# Substitutions in an antibody Fv modelled against a Nostoc DUF6985 protein

The surface covered by the binder consisted of several β-strands and neighbouring loops, with charged, polar and hydrophobic side chains lying close together. It belonged to a DUF6985 domain-containing protein from an unclassified Nostoc, and the sequence used may represent a single domain.

Target sequence: MKPDTLEKVLATLRTDNFGAIEASIYFAKFDKNVRLAVDKELDAYDKRCIQTFFAWGETLFTKLQQASFQYYQAHLDSIGEPIEIASAEIWNHCQPMNIHFLSSQQDSLSTFIDVELECDWEIEHGMQWLVKNTDELVFVAPYNGHADPDCKLDLSWWNFA

Starting Fv, heavy and light variable domains: VH: QVQLQQPGAELVKPGASVKMSCKASGYTFYPNFITWVKQRPGQGLEWIGDIITDKGKTNYNEKFKSKATLTVDTSSSTAYMQLRSLTSEDSAVYYCARSPPGPFSSRGIMYYWGQGTSVTVSS VL: DIVLTQSPVSLAVSLGQRATISCRASESVVRDGDTFLYWYQQKPGQAPKLLIYRASKLKSGIPARFSGSGSRTDFTLTIHPVEADDVATYYCQQYVDGITTFGGGTKLEIK

In silico complex, binder last:
């Protein structure tokens, strides 16, 4: 099944072995179902995030391509290795593995969607995207366990957003 | 980078309990996923259970539910496994292993391994 | 629980030749488009070491002569060319639905 609507995502709700609620959501850019982490029952905010996620389009993905490629470049530079892939090829070298919806204390009207990706150039930390609404990058960097939708931009100096 | 330190050997009597440690170093403050694995001499690998270090949530192989207790001390980045009611069948090497802190799907990957604790149960 | 069956139990391969190790799962190990099948090498007296993740992806630092392939239930680890350093026992492992199981292991020796 391809959970590409709110109703289909809700139909995938299940409990994992640790008692957390999760679902599956279709990520059209990657033609892939992705785990959606939910700490409790899906609420109105979560449903807004699901609708926002399905509204993501090429404006956003152009920004994500550029930011993700900058992370790739910076990582290779930090280990002294030459660039071997082009910017447009970055999509062949990463894939989304998990999605969270994050609440902001400062901005209750916007949606904040966290995407955790596996990437070929850095398997230990991968890549993390934090996206506000449909087109604003908050964070693009190695996953370090922190995502803060509220303007504490000191979370990571590795932020290519 | 990440190292998992385990005591090398434990000699114990039948019917006793043993508690062994798995101390992580070179890690960040992320939650991580610790898996425990048993290997008897000349035998294959057997999954005991998993623990998530930030909240101490556990998931056990049913075979080991009455034998093993997994705990964590987050302040010291140390996971523990206690084995109870020891018999000769419990003589084995016990490994801890850790997934990377990255994407959720990296859970279950035993990317980093401790050197193992050799438990010998003798009368 | 998903049972992983490895074959052969042991094999002897001449230096420079190809070793092929099979792992068959009793059920699909694909969830949400991801394959949860892993390969480990264990040398005598040592802890296991990850070789292959996601059925076919080579862990950084592992020589390219190791490769993994397969789909859903049928998986293969290939070592070509075999070197003396490859004497070890090889295990497949799956992690779906919160449950880890291992294959029984395949011992590789040099002929």
């Amino acid at each position: 099944m391809k959970p590409d609507t709110l109703e289909k995502v809700l139909a995938t709700l299940r409990t994992d072995n640790f008692g957390a609620i999760e679902a599956s959501i279709y990520f059209a850019k990657f033609d892939k179902n992705v785990r959606l982490a939910v700490d409790k029952e899906l609420d109105a905010y979560d449903k807004r995030c699901i609708q926002t996620f399905f509204a993501w389009g090429e404006t956003l993905f152009t920004k994500l391509q550029q930011a993700s490629f900058q992370y790739y470049q910076a990582h290779l530079d930090s280990i002294g290795e030459p660039i071997e892939i082009a910017s447009a090829e970055i999509w062949n070298h990463c894939q989304p593995m998990n999605i969270h919806f994050l609440s902001s204390q400062q901005d209750s009207l916007s949606t904040f969607i966290d995407v955790e990706l596996e990437c070929d150039w850095e398997i230990e930390h991968g890549m993390q995207w934090l996206v506000k609404n449909t087109d604003e990058l908050v964070f693009v960097a190695p996953y370090n366990g922190h995502a803060d939708p509220d303007c504490k931009l000191d979370l990571s100096w590795w932020n290519f957003a | 980078q990440v190292q998992l330190q385990q005591p090398g050997a434990e000699l114990v009597k039948p019917g006793a309990s043993v508690k062994m440690s798995c101390k992580a170093s070179g890690y960040t403050f992320y939650p991580n996923f610790i898996t425990w694995v048993k290997q008897r001499p000349g035998q294959g690998l057997e999954w005991i259970g998993d623990i998530i270090t930030d909240k101490g949530k556990t998931n056990y192989n049913e075979k080991f539910k009455s034998k093993a207790t997994l705990t964590v001390d987050t302040s010291s980045s140390t996971a523990y496994m206690q084995l109870r009611s020891l018999t000769s069948e419990d003589s084995a090497v016990y490994y801890c292993a850790r997934s990377p802190p990255g994407p959720f799907s990296s859970r279950g990957i035993m990317y980093y391994w401790g050197q193992g604790t050799s438990v010998t149960v003798s009368s | 629980d998903i049972v992983l069956t490895q074959s052969p139990v042991s094999l002897a391969v001449s230096l420079g030749q190809r070793a092929t190790i099979s792992c068959r799962a009793s059920e699909s190990v694909v969830r949400d488009g991801d394959t949860f099948l892993y390969w480990y090498q264990q040398k005598p007296g040592q802890a296991p070491k990850l070789l292959i993740y996601r059925a076919s992806k080579l862990k950084s630092g592992i020589p390219a002569r190791f490769s993994g392939s397969g789909s859903r239930t049928d998986f293969t680890l290939t070592i070509h060319p075999v070197e003396a350093d490859d004497v070890a026992t090889y295990y497949c492992q799956q992690y779906v639905d919160g449950i880890t199981t291992f294959g029984g292991g395949t011992k590789l020796e040099i002929k």

Residues were numbered sequentially along each chain, not by an antibody scheme. All structures and effects were computed, and none was measured in a laboratory. Each variant was compared with the parent sequence, the best design up to that point. The starting Fv had no reliably predicted binding mode.

## Heavy Asn59Phe

Heavy Asn59Phe, in CDR-H2, was disfavored by the calculation. Neither the amide nor the aromatic version docked convincingly, so no contact could explain the difference.

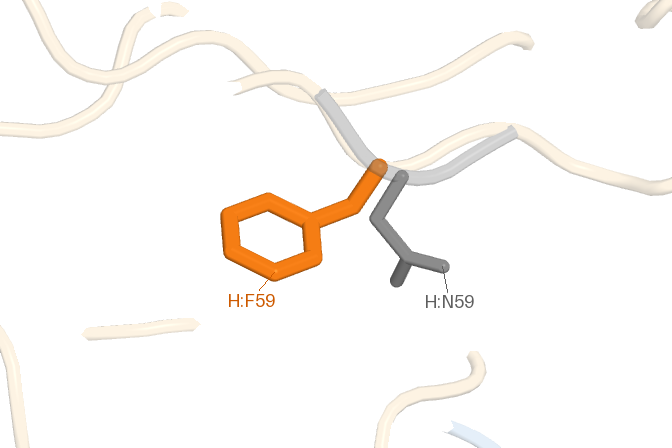
Heavy Asn59Phe with the old binder laid onto the new pose, the old side chain gray and the new one orange; target residues, blue in the close-ups, are too distant to appear here. Only one of the repeated predictions is pictured each time, with dashes for its possible hydrogen bonds; a bond that most other predictions lack is treated as absent in the text.

## Light Asp32Asn

Computed binding went down with light Asp32Asn. The substitution removed a negative charge from CDR-L1 while preserving shape, but placement on the target remained uncertain and the cause could not be traced.

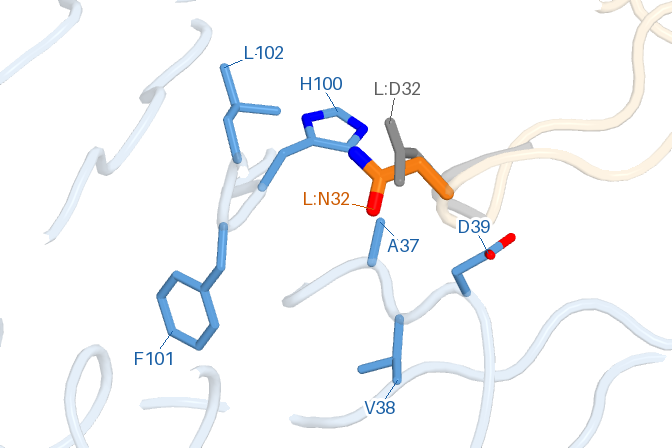
Light Asp32Asn with the old binder laid onto the new pose, near target Ala37, Val38, Asp39, His100, Phe101 and Leu102.

## Light Asp34Ser

Light Asp34Ser, also in CDR-L1, weakened the modelled interaction. Trading this carboxylate for a small hydroxyl again left no dependable pose to interpret, and the starting sequence remained the parent.

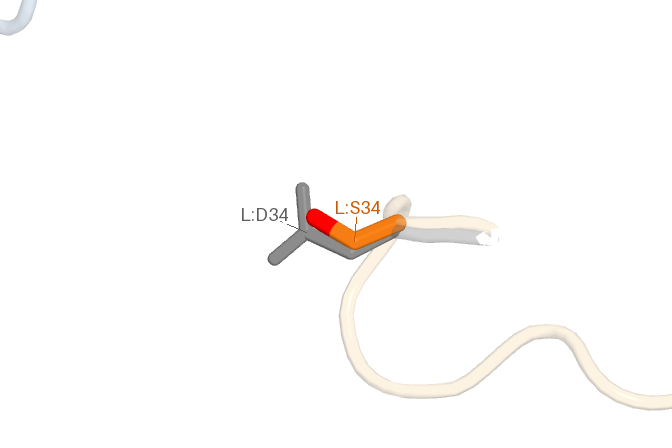
Light Asp34Ser with the old binder laid onto the new pose and no target residue near enough to draw.

## Light Gly98Asp

With light Gly98Asp, in CDR-L3, the modelled interaction became much stronger. A defined binding mode emerged, in which the aspartate hydrogen-bonded to the backbone of target Asn17 and lay against Asn17 and Phe18. A carboxylate is a good acceptor for a backbone NH, and this anchor probably outweighed the like charge of nearby target Asp16. Replacing glycine may also have stiffened the loop. The variant became the parent sequence.

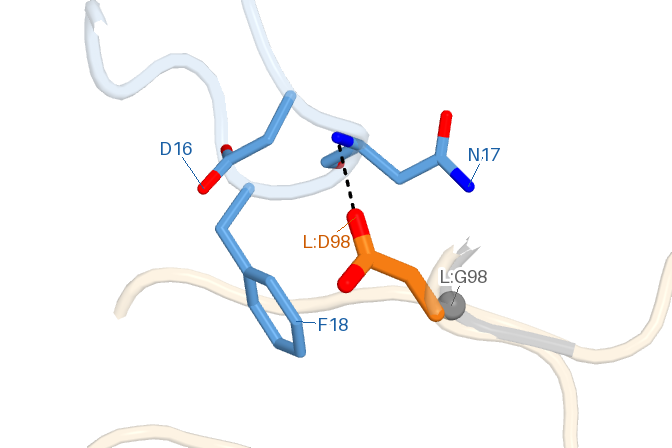
Light Gly98Asp beside target Asp16, Asn17 and Phe18.

## Heavy Asp50Trp

Heavy Asp50Trp was computed to be highly unfavorable. The CDR-H2 aspartate had rested against target Phe18, whereas with tryptophan the Fv no longer had a reliable pose. Although aromatic rings often pair well, the indole was probably too large for this space.

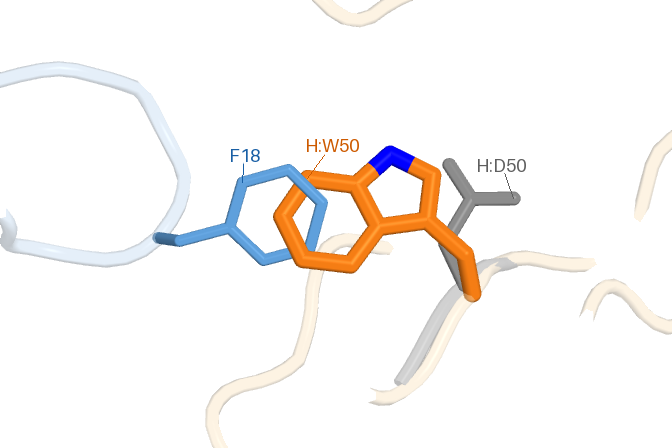
Heavy Asp50Trp laid onto the earlier design's pose, with target Phe18.

## Heavy Ile52Arg

The calculation disfavored heavy Ile52Arg, in CDR-H2. Isoleucine had packed against target Phe18, but arginine found no consistent partner, suggesting that a compact hydrophobic group suited the ring better than a long charged one. Elsewhere, heavy Pro101 and Tyr111 gained contact with target Tyr143 and Ile123, respectively, while heavy Phe104 lost its backbone hydrogen bond to target Glu116 and heavy Ser105 left target Met97.

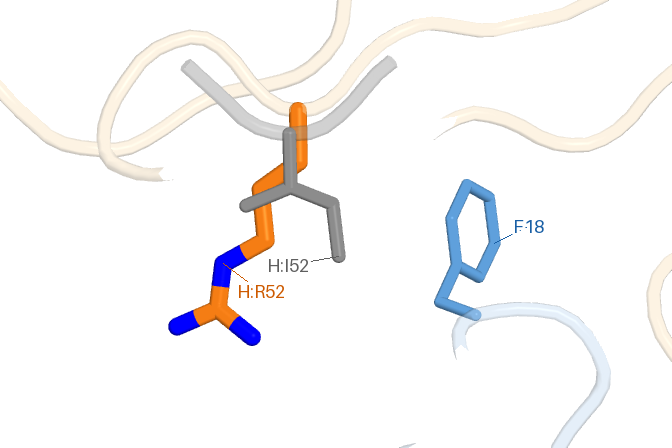
Heavy Ile52Arg with target Phe18.

## Heavy Pro103Glu

Computed binding went up with heavy Pro103Glu, in CDR-H3. Proline had lain against target Leu117 and Glu118, whereas glutamate formed a backbone hydrogen bond to target Glu116. Proline lacks an amide hydrogen and restricts the main chain, so its removal may have let the loop pair better with this strand. The substitution was carried forward.

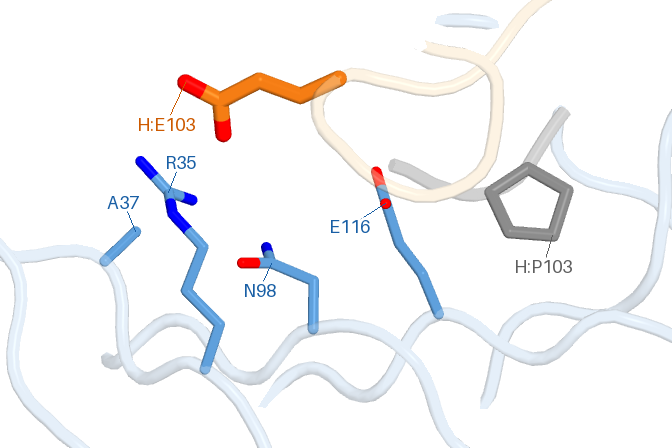
Heavy Pro103Glu with the old binder laid onto the new pose, among target Arg35, Ala37, Asn98 and Glu116.

## Heavy Phe104Gln

Heavy Phe104Gln left computed binding essentially unchanged. Both CDR-H3 residues packed against target Arg35 and Asn98 and made a backbone hydrogen bond to Glu116. Glutamine added a hydrogen bond to Arg35, which perhaps only compensated for the lost ring. The parent kept phenylalanine.

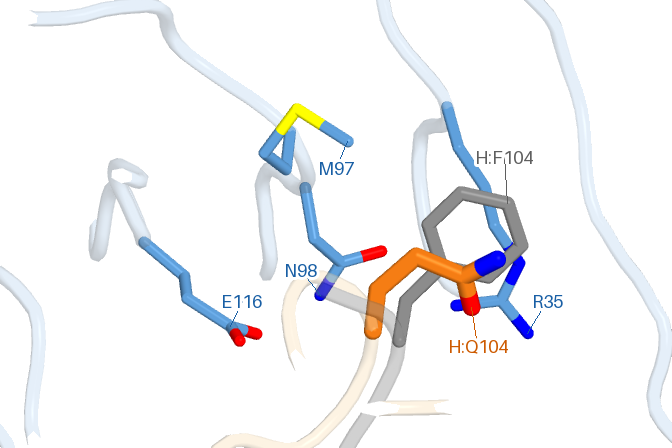
Heavy Phe104Gln with target Arg35, Met97, Asn98 and Glu116.

## Light Tyr95Met

The modelled interaction was weaker with light Tyr95Met, in CDR-L3. Tyrosine had only grazed target Phe18, and methionine made no lasting contact. New packing of heavy Arg107 on target Phe18 and heavy Tyr112 on target Glu124 did not make up the difference. So marginal a contact explained little, although the ring may have supported the surrounding loops.

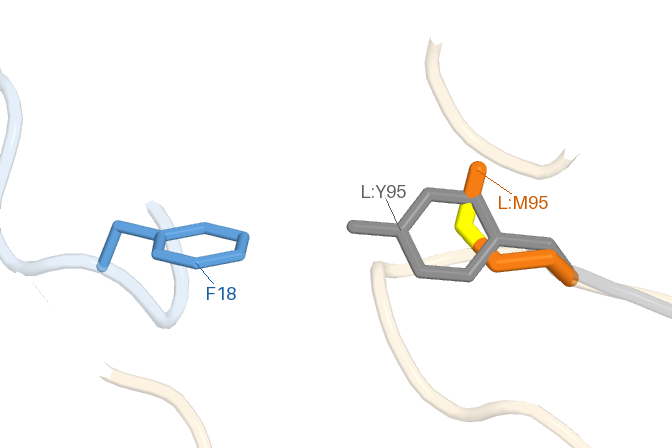
Light Tyr95Met with target Phe18.

## Heavy Tyr112Arg

Heavy Tyr112Arg, in CDR-H3, sent computed binding sharply down. The tyrosine's hydrogen bond to target Glu124 gave way to packing and a salt bridge with the same residue. Heavy Pro100 also reached target Ile123, and heavy Arg107 moved away from the like-charged target Arg35. However, heavy Asn59 lost contact with target Asn17, and the backbone bond from heavy Phe104 to target Glu116 disappeared. The local charge pair thus seemed to come at the expense of the wider fit.

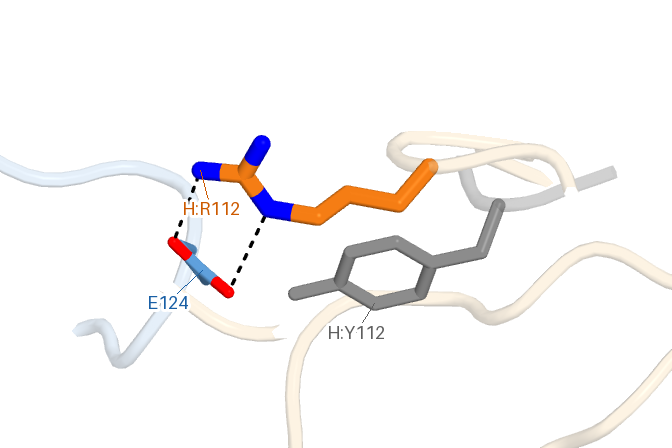
Heavy Tyr112Arg with target Glu124.

## Heavy Ser105Gly

Heavy Ser105Gly was about neutral in the calculation. The CDR-H3 serine had packed against target Met97, which glycine only brushed, so this contact apparently contributed little in that parent. Serine was retained.

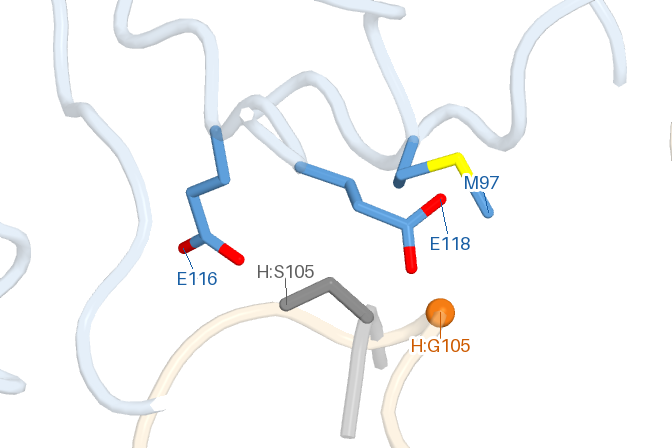
Heavy Ser105Gly with target Met97, Glu116 and Glu118.

## Light Ser60Phe

Light Ser60Phe, in CDR-L2, was strongly disfavored by the calculation. A faint contact with target Ile123 was exchanged for an equally faint one with Ile79. Heavy Asn59 again lost target Asn17, and heavy Phe104 its backbone bond to target Glu116. A bulky ring at the rim may have disturbed the seating of the whole Fv.

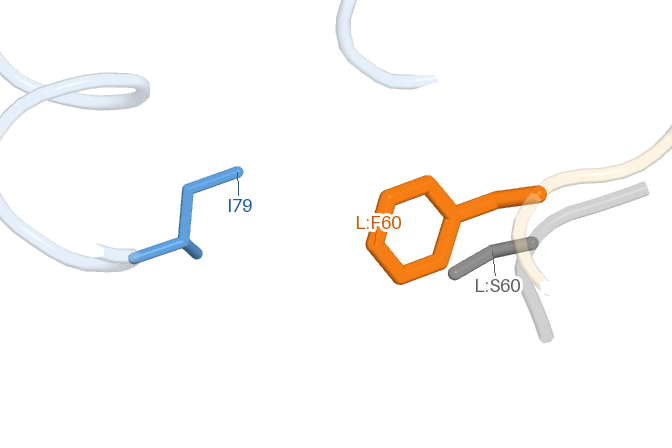
Light Ser60Phe with target Ile79.

## Heavy Phe104Tyr

Computed binding rose steeply with heavy Phe104Tyr. Tyrosine preserved the packing against target Arg35 and Asn98 and the backbone bond to Glu116. The gains lay elsewhere: heavy Glu103 now packed against and hydrogen-bonded to target His100, and heavy Tyr112 packed against target Glu124. Given the neutral result with glutamine, a ring combined with a polar tip may have seated CDR-H3 better than either alone, though no bond from the hydroxyl was evident. This variant became the parent sequence.

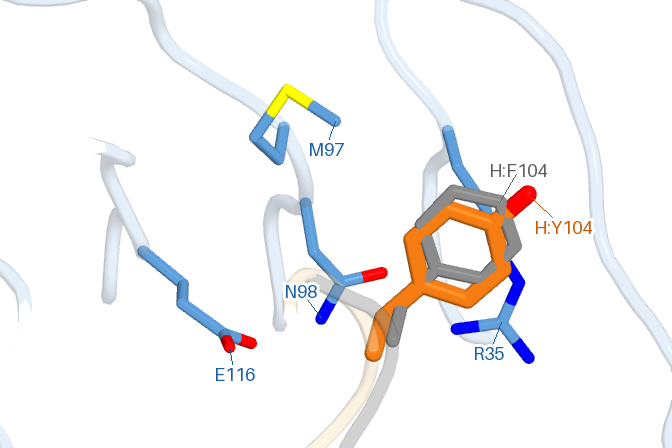
Heavy Phe104Tyr with target Arg35, Met97, Asn98 and Glu116.

## Heavy Glu103Asp

Heavy Glu103Asp made the modelled interaction far weaker. Despite lying near the acidic target residues Asp114 and Glu116, glutamate had bonded to His100 and, through the backbone, to Glu116. Aspartate lost both bonds and merely skimmed target Tyr143. The pose shifted, and heavy Tyr30 and Tyr112 lost their packing on target Asn144 and Glu124, respectively. As aspartate has the same charge and also has an amide hydrogen, glutamate's extra reach probably mattered.

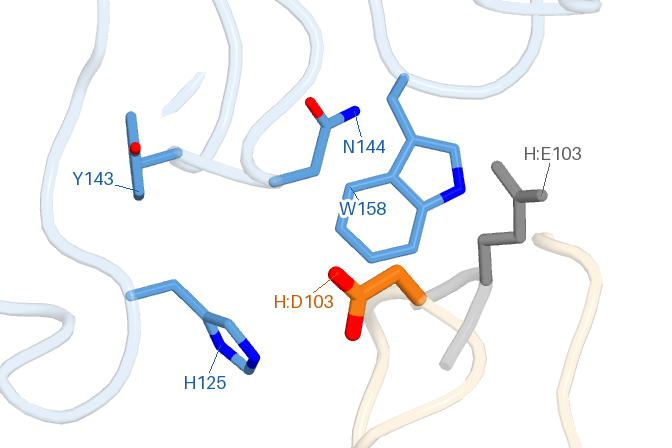
Heavy Glu103Asp with the old binder laid onto the new pose, near target His125, Tyr143, Asn144 and Trp158.

## Light Gly98Asp with heavy Pro103Glu/Phe104Tyr

The best design combined these three substitutions. Its interface was confidently modelled, and its predicted binding was far stronger than that of the starting Fv.

Final sequence: VH: QVQLQQPGAELVKPGASVKMSCKASGYTFYPNFITWVKQRPGQGLEWIGDIITDKGKTNYNEKFKSKATLTVDTSSSTAYMQLRSLTSEDSAVYYCARSPPGEYSSRGIMYYWGQGTSVTVSS VL: DIVLTQSPVSLAVSLGQRATISCRASESVVRDGDTFLYWYQQKPGQAPKLLIYRASKLKSGIPARFSGSGSRTDFTLTIHPVEADDVATYYCQQYVDDITTFGGGTKLEIK

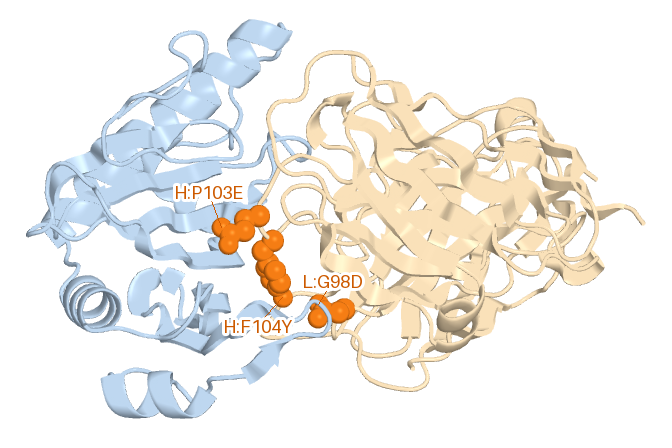
The final complex, with the target pale blue, the binder pale orange and the side chains that differ from the start as orange spheres.

## What the predictions favored at this surface

The predictions favored a binder that engaged three regions of the target. At Asn17 and Phe18, they preferred aspartate at light 98 to bond with the backbone, with the compact heavy Asp50 and Ile52 against the ring and tyrosine kept at light 95. On the strands, they favored CDR-H3 backbone bonds to Glu116, glutamate at heavy 103 to reach His100, and tyrosine at heavy 104 against Arg35 and Asn98. At Glu124, tyrosine at heavy 112 was preferred to arginine.

The final model also held salt bridges from light Asp34, Arg54 and Lys57 to target Lys32, Glu118 and Asp120, respectively, although their contributions were not isolated in that pose.

The calculations argued against bulky or long charged replacements around target Phe18, a large ring at light 60, and proline or aspartate at heavy 103. Keeping the three regions engaged together appeared to matter more than adding a salt bridge or avoiding a nearby like charge.